# Side-chain swaps in a minibinder for an RNA methyltransferase

Target, an RNA methyltransferase (possibly one domain of it) from an Acidimicrobiia bacterium: MAYDETIAEAIRQLLGQRKDVAEKRLVGGGLGFMVGGNLCCGISSRGLTVRVGAEGKQAAVAMEHVGPLAFGGKETAAFVVVAPEALEDPDILAAWVGRGLKFVETL

Starting binder, 78 residues: SREELKKEYEEEIKKREPKDYTVDIEYRVDDDGDRYFLFTAYDEDGNEVAEKRVYDNGKNLSIAERLDDFFIMMGFDQ

Computed backbone of the complex, before any changes:
Amino acid sequence: MAYDETIAEAIRQLLGQRKDVAEKRLVGGGLGFMVGGNLCCGISSRGLTVRVGAEGKQAAVAMEHVGPLAFGGKETAAFVVVAPEALEDPDILAAWVGRGLKFVETL
Amino acid sequence: SREELKKEYEEEIKKREPKDYTVDIEYRVDDDGDRYFLFTAYDEDGNEVAEKRVYDNGKNLSIAERLDDFFIMMGFDQ
Repeated sequence: MAYDETIAEAIRQLLGQRKDVAEKRLVGGGLGFMVGGNLCCGISSRGLTVRVGAEGKQAAVAMEHVGPLAFGGKETAAFVVVAPEALEDPDILAAWVGRGLKFVETL
Repeated sequence: SREELKKEYEEEIKKREPKDYTVDIEYRVDDDGDRYFLFTAYDEDGNEVAEKRVYDNGKNLSIAERLDDFFIMMGFDQ
């Protein structure tokens, strides 16, 4: 199992009233939550990937348990990863999902 | 121009070096008449593993930001 199903279900509940949400299995085993055709957040064994925007990333990576997301050695412009241990608190999970949602609603 | 924008997308794809994937870029028009670029990624076996529509009106994002989630869908996290 490449992601925590309990966290995935919590994200489903947080997004459950929206009509524009789709789930996408990610290559490598994570689960992505698309909002309006844009990736809002995703869950994998590495934690919660959240789209916060370039400005939001700058602020977020200063926080403990938050780091950048990179591809092939190149950091994404707008995404961060929240470590799994922080997600044990459901209020922290909800806050980060909310940040991702707030950002993708600007798109 | 459309051709210039496609070249910028191609340059960003090249920077990301998606070695084990082939990425196709097609210009399309949706059912409402809105124009977009369709990005499609295929694995080494030819299976489609990601796709994303990027509309002409993605004005608030850089080229790199527009494609971040496409690469995440391909599984390009460390």

The site combines the target's hydrophobic strand residues Leu26, Met34, Leu39 and Phe79 with its charged Arg51 and a loop that includes Leu69 and Lys74 through Ala78. The binder meets it mainly with helix 2, which presents Glu65, Asp68, Asp69, Ile72 and Met73.

All structures and outcomes here are computed predictions, not measurements. Swaps are always in the binder, and target residues are identified as such.

## 1. Arg16→Met

How does the Arg16→Met variant fare against the target compared with the starting design?

It is predicted to fare about equally. Arg16, in helix 1, only grazes target Phe71, while the uncharged methionine rests against target Lys74. Glu65 gains contact with target Ala54, but contacts with target Leu26, Val27 and Arg46 are lost. These shifts may cancel out, and the starting design stays.

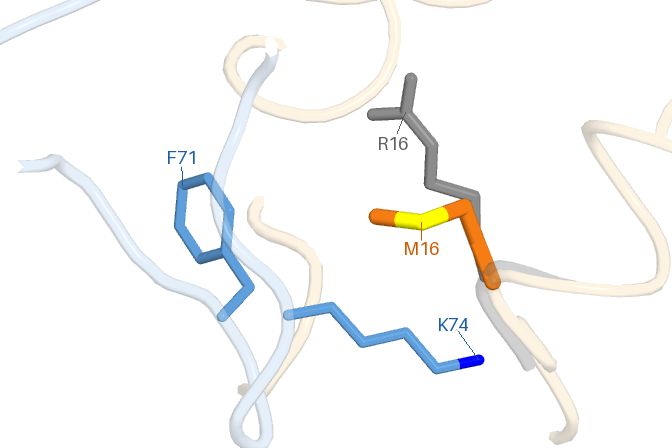
Arg16→Met, with the old side chain in gray, the new one in orange, and target Phe71 and Lys74 in blue. In every panel, a dashed line is a polar contact in that particular model; only those that persist from model to model count as bonds in the text.

## 2. Gly58→Met and Asp77→Phe

Are these two swaps likely to harm binding?

No, they are predicted to help greatly. Both lie in loops. Met58 merely brushes target Asn38, where glycine had no steady contact. Asp77 only skimmed the surface, but Phe77 lies against target Leu69, Ala70, Lys74, Glu75 and Thr76, and its backbone hydrogen-bonds to target Arg46. A ring covering this loop plausibly explains the gain, though neither swap is tested alone. Both are carried forward.

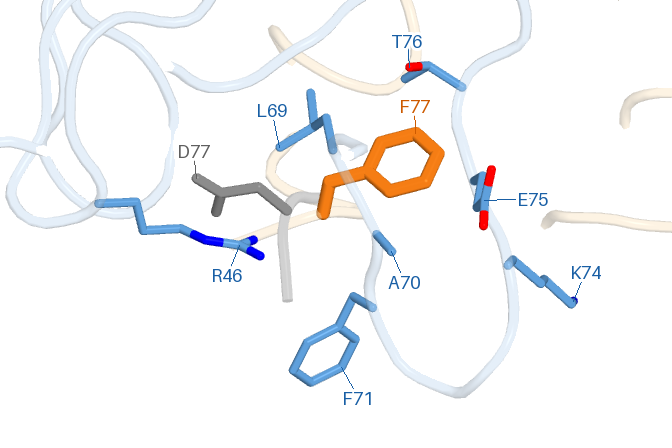
Asp77→Phe among target Arg46, Leu69, Ala70, Lys74, Glu75 and Thr76.

## 3. Ser1→Asp, Tyr27→Phe and Phe77→Asp

Can you tell me whether these swaps affect how the binder binds?

They seem to: predicted binding weakens sharply. Position 1, at the chain's start, and position 27, in strand 1, make no steady target contact before or after. Asp77 forms a salt bridge with target Arg46 but gives up the ring's broad packing, which suggests that a charge pair is a poor substitute here. None is kept.

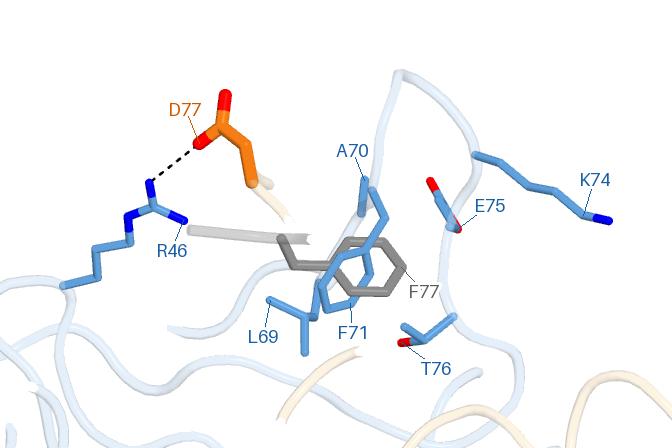
Phe77→Asp beside target Arg46, Leu69, Lys74 and Thr76.

## 4. Asn60→Val, Asp68→Ala and Phe76→Val

How does this variant compare with the best design so far?

It is predicted to fare far worse and is dropped. In helix 2, Asp68 hydrogen-bonds to the backbone of target Ala77 and Ala78, which alanine's methyl group cannot do. In the loops, Val76 loses phenylalanine's contact with target Lys74, and position 60 stays marginal. The lost hydrogen bonds are a likely cause, though the swaps are not separated.

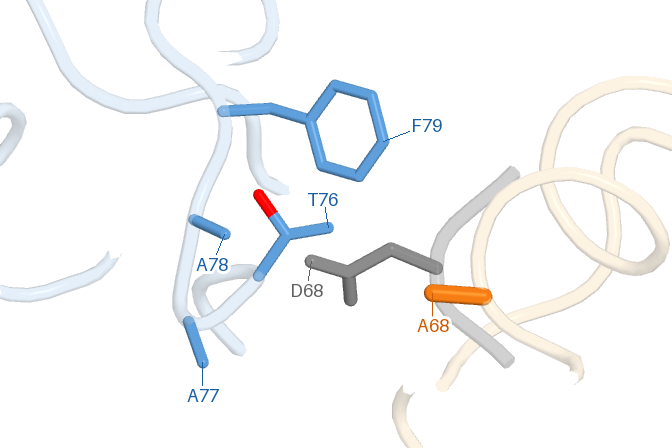
Asp68→Ala facing target Thr76, Ala77, Ala78 and Phe79.

## 5. Glu65→Lys

Is Glu65→Lys likely to be harmful to binding?

Yes, it is predicted to be very harmful. Glu65, in helix 2, hydrogen-bonds to the backbone of target Ala54 and leans on target Ala77. The lysine variant cannot be placed reliably, so its contacts are unknown. Reversing the charge may remove a hydrogen-bond acceptor and repel nearby target Arg51. Glutamate stays.

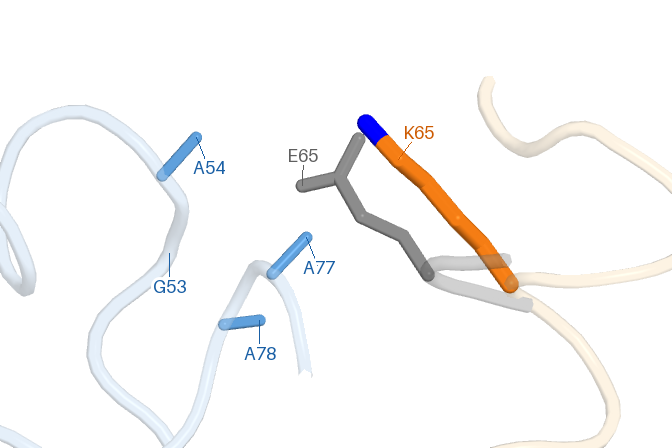
Glu65→Lys near target Gly53, Ala54, Ala77 and Ala78.

## 6. Ile72→Leu

Does Ile72→Leu affect how the binder holds the target?

It seems to: modelled binding becomes much weaker. From helix 2, Ile72 nestles against target Leu39, Leu69, Thr76 and Phe79. Leucine keeps all but the threonine, and Phe77 loses touch with target Ala70. Since the two side chains match in size and differ in branching, this patch probably selects for shape as well as hydrophobicity. Isoleucine stays.

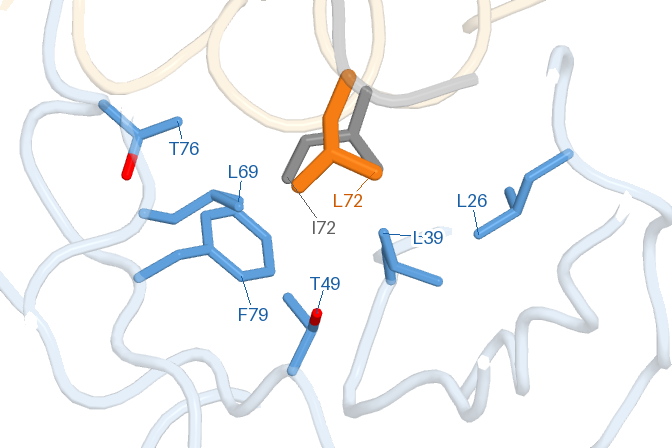
Ile72→Leu among target Leu39, Leu69, Thr76 and Phe79.

## 7. Phe77→Val

How does the Phe77→Val variant fare next to the best design so far?

It fares far worse in the prediction. Valine only grazes target Ala70 and Phe71, losing both the ring's packing and the backbone hydrogen bond to target Arg46. This swap isolates position 77 and suggests that a nonpolar side chain also needs enough reach to span the target's loop. Phenylalanine stays.

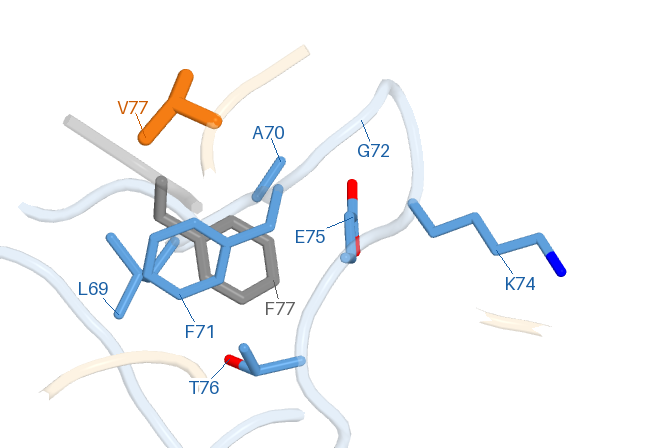
Phe77→Val beside target Leu69, Ala70, Phe71 and Lys74.

## 8. Lys52→Ile, Phe77→Met and Gln78→Arg

Is this combination likely to harm binding?

Yes, the predicted harm is large, and it is discarded. The swaps replace Lys52 in strand 3, which hydrogen-bonds to target Gly37 and Asn38, along with the ring at 77 and the terminal glutamine resting on target Gly28. No dependable bound arrangement emerges. Losing lysine's hydrogen bonds or the flat ring could each contribute.

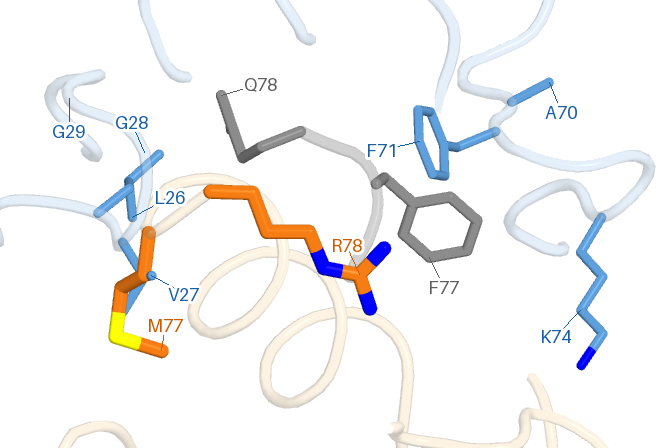
Phe77→Met and Gln78→Arg, laid onto the earlier design's pose near target Val27, Gly28, Phe71 and Lys74.

## 9. Ala64→Ile, Ile72→Gln and Gln78→Thr

Can you say whether these swaps change binding?

They appear to: computed binding weakens greatly, and the binder's placement becomes uncertain. Beforehand, Ala64 in helix 2 just reaches target Ala77, and Gln78 meets target Gly28. Putting a polar amide at 72, against target Leu39, Leu69 and Phe79, is a plausible problem, but the other swaps may share the blame. None is kept.

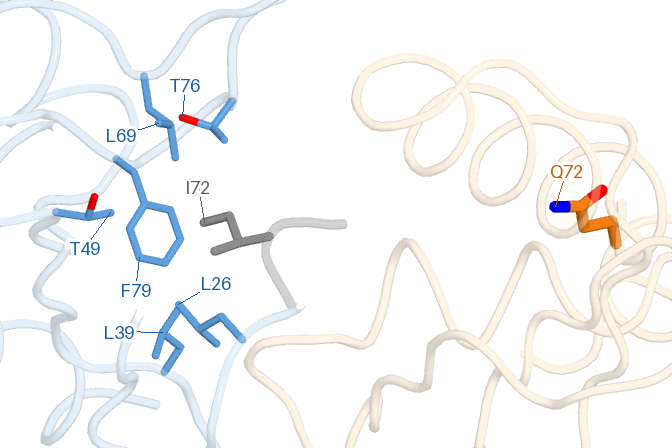
Ile72→Gln, laid onto the earlier design's pose among target Leu39, Leu69 and Phe79.

## 10. Ala64→Tyr

How does Ala64→Tyr compare with the best design so far?

It is predicted to fare worse. Unlike the small alanine, tyrosine lies along target Glu75, Thr76 and Ala77 and hydrogen-bonds to that glutamate's backbone. Meanwhile, Glu65 loses its bond to target Ala54, and Gln78 leaves target Gly28. The ring may nudge the binder out of position, though the contacts do not clearly explain the result. Alanine stays.

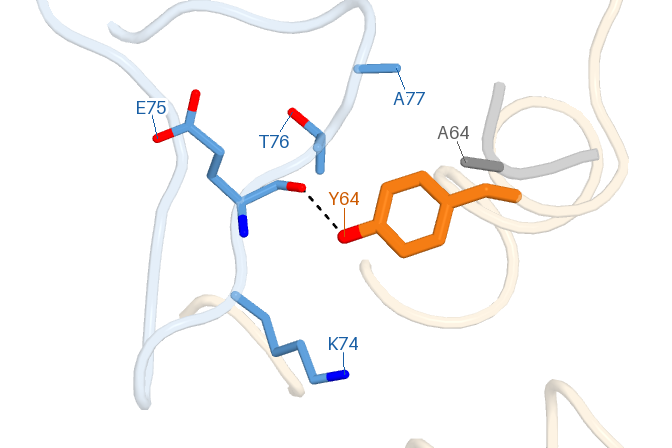
Ala64→Tyr alongside target Lys74, Glu75, Thr76 and Ala77.

## 11. Leu61→Pro and Phe77→Val

Are these two loop swaps likely to be harmful?

Yes, binding is expected to be much weaker. Proline keeps leucine's contact with target Leu107, but Val77 holds none of the ring's contacts, and Met73 loses its backbone hydrogen bond to target Val27. Valine was already costly alone, so proline's own effect is unclear. Neither is kept.

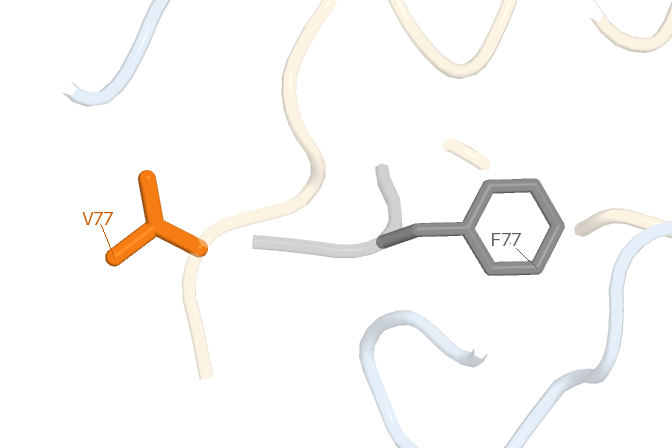
Phe77→Val, with the old binder laid onto the new pose and no target residue close enough to draw.

## 12. Asp68→Glu

Can you tell me whether Asp68→Glu affects binding?

It seems to: predicted binding improves. Like aspartate, glutamate sits against target Thr76, Ala77 and Phe79 and hydrogen-bonds to the backbone of target Ala77 and Ala78. A few contacts elsewhere disappear, so the contacts do not account for the gain. Perhaps the extra methylene lets the carboxylate reach the same partners with less strain. Glu68 is carried forward.

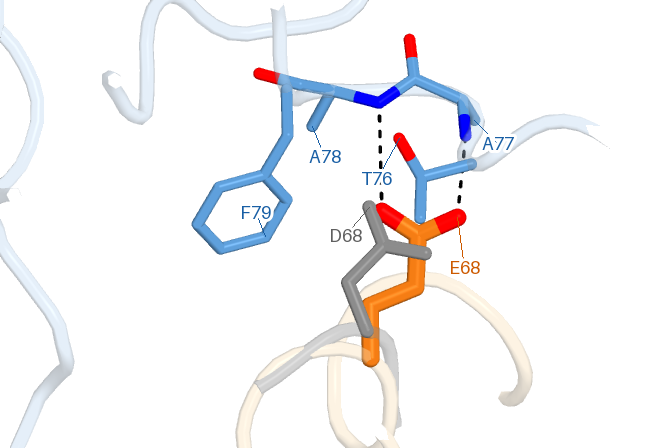
Asp68→Glu facing target Thr76, Ala77, Ala78 and Phe79.

## 13. Tyr21→Leu and Glu65→Asp

How does this pair fare compared with the best design so far?

It is predicted to fare far worse and is set aside. Loop position 21 loses only a faint contact with target Val27. Glu65 rests on target Ala77 and bonds through its backbone to target Arg51, whereas aspartate hardly reaches either. Length may therefore matter at 65, although that swap is not isolated.

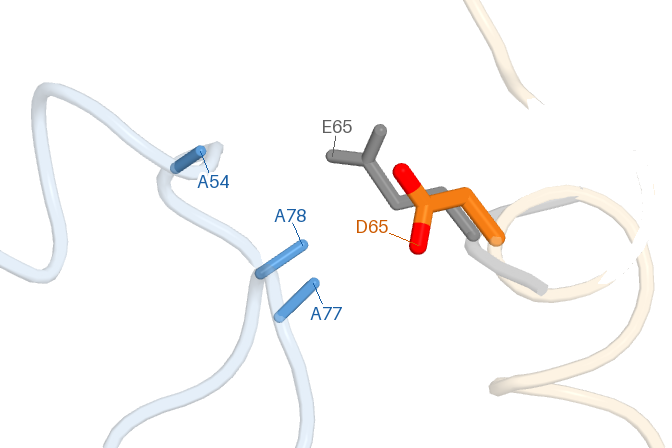
Glu65→Asp near target Ala54, Ala77 and Ala78.

## 14. Glu44→Lys, Ala64→Arg and Phe77→Tyr

Are these swaps likely to hurt binding?

No, together they are predicted to be beneficial. Loop position 44 has no steady target contact either way. Arg64 adds a hydrogen bond to the backbone of target Glu75 and touches target Ala77. Tyr77 keeps phenylalanine's current contacts with target Arg46, Leu69 and Thr76 and also reaches target Lys74 and Glu75. A fuller grip on this loop may be the reason, but no single swap can be credited. All three are carried forward.

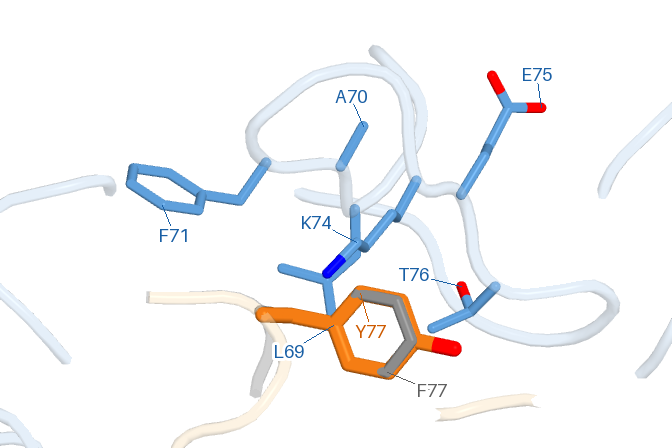
Phe77→Tyr against target Leu69, Lys74, Glu75 and Thr76.

## 15. Lys52→Thr and Asn60→Ile

Do these swaps affect how the binder binds?

They seem to: modelled binding falls steeply, with no trustworthy placement on the target. Asn60 only skims target Thr106, while Lys52 hydrogen-bonds to target Asn38 and the backbone of target Gly37. Threonine is probably too short to do the same, though isoleucine may also contribute. Neither is kept.

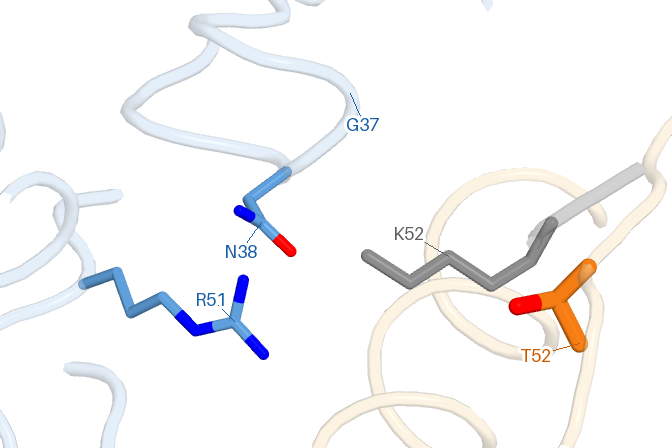
Lys52→Thr near target Gly37, Asn38 and Arg51.

## 16. Leu61→Trp, Arg64→Val and Tyr77→Gln

How does this variant measure up to the best design so far?

It is computed to fare far worse and is dropped. Trp61 extends leucine's contact with target Leu107 to target Arg51 and Phe103. However, Val64 loses arginine's hold on the target, and Gln77 trades all of tyrosine's contacts for target Phe71. The losses along the target's loop plausibly outweigh the added packing.

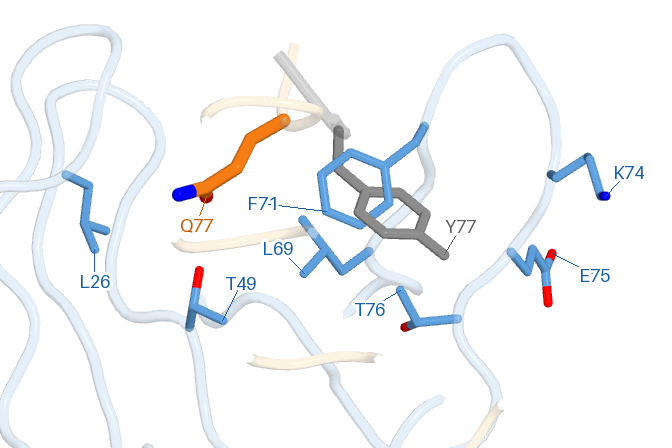
Tyr77→Gln among target Leu69, Phe71, Lys74, Glu75 and Thr76.

## 17. Glu65→Asp and Glu68→Ile

Is this pair likely to be harmful to binding?

Yes, the prediction is for severe harm, and no bound position can be assigned with confidence. Isoleucine's side chain cannot accept the hydrogen bonds that Glu68 takes from the backbone of target Ala77 and Ala78. Aspartate also shortens position 65, whose backbone bonds to target Arg51. Either could matter, and both glutamates stay.

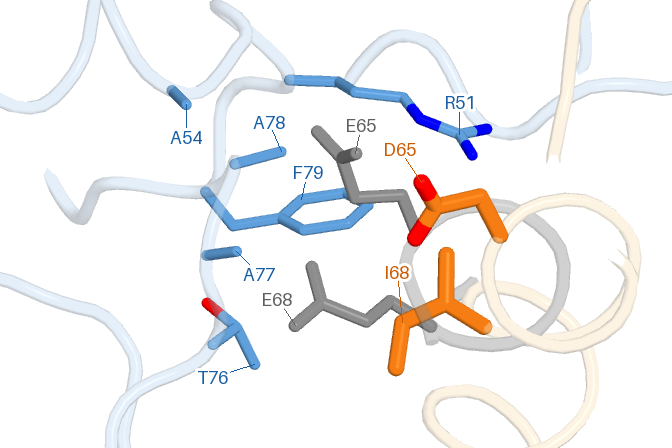
Glu68→Ile and Glu65→Asp near target Arg51, Ala77, Ala78 and Phe79.

## 18. Asp69→Trp and Gln78→Thr

Can you tell me whether these swaps alter binding?

They appear to: predicted binding weakens drastically, leaving no reliable model of the complex. Asp69, in helix 2, forms a salt bridge with target Arg51 and hydrogen-bonds to the backbone of target Leu39. Tryptophan removes the charge and probably crowds the site, though replacing Gln78 beside target Gly28 may add to the loss. Neither is kept.

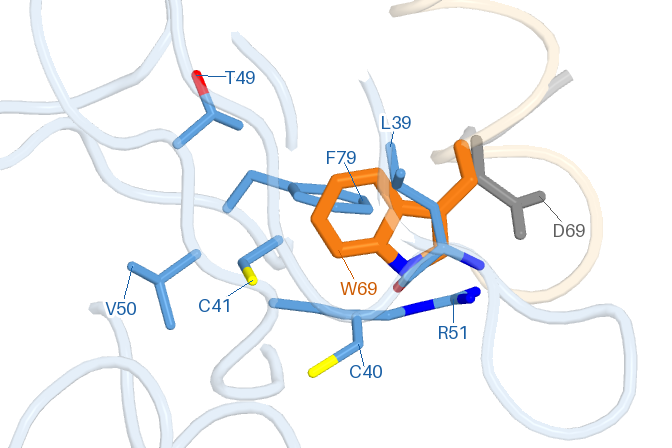
Asp69→Trp, laid onto the earlier design's pose near target Leu39, Arg51 and Phe79.

## The resulting design

The best design overall: SREELKKEYEEEIKKREPKDYTVDIEYRVDDDGDRYFLFTAYDKDGNEVAEKRVYDNMKNLSIRERLEDFFIMMGFYQ

It carries Glu44→Lys, Gly58→Met, Ala64→Arg, Asp68→Glu and Asp77→Tyr, the last by way of phenylalanine. It is predicted to bind far better than the starting design, and its interface is modelled with confidence.

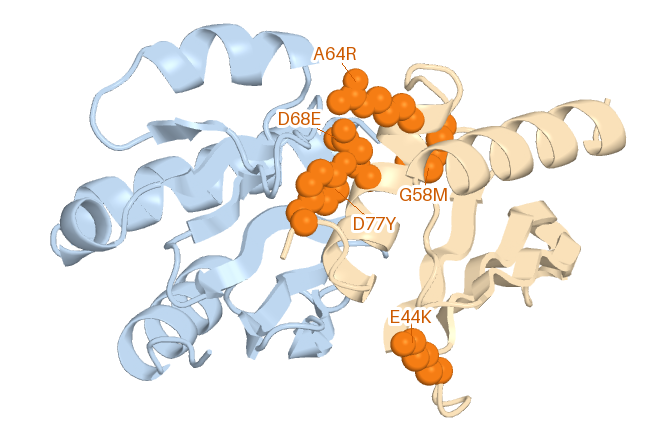
The whole final complex, with the target in pale blue, the binder in pale orange, and side chains that differ from the start as orange spheres.

## What does this target want from a binder?

The predictions favor a helix 2 that pairs acidic residues with closely fitted hydrophobic ones. Single swaps support glutamate over lysine at 65, glutamate over aspartate at 68, facing the backbone of target Ala77 and Ala78, and isoleucine over leucine at 72, against target Leu39, Leu69 and Phe79. Beyond the helix, they favor an aromatic ring at 77, phenylalanine or tyrosine, spread across the target's loop.

Lys52, bonding to target Gly37 and Asn38, Asp69, paired with target Arg51, and Arg64, reaching target Glu75, also look worth keeping, though that evidence comes from combined swaps. Met73 covers target Leu26 and Met34 but is never varied.

The predictions argue against a small or acidic residue at 77, a positive charge at 65 and tyrosine at 64. Less directly, they discourage shortening 65, making 72 polar, or removing the carboxylates at 68 and 69. Neither extra contacts nor a chemically conservative swap guarantees that predicted binding will hold up.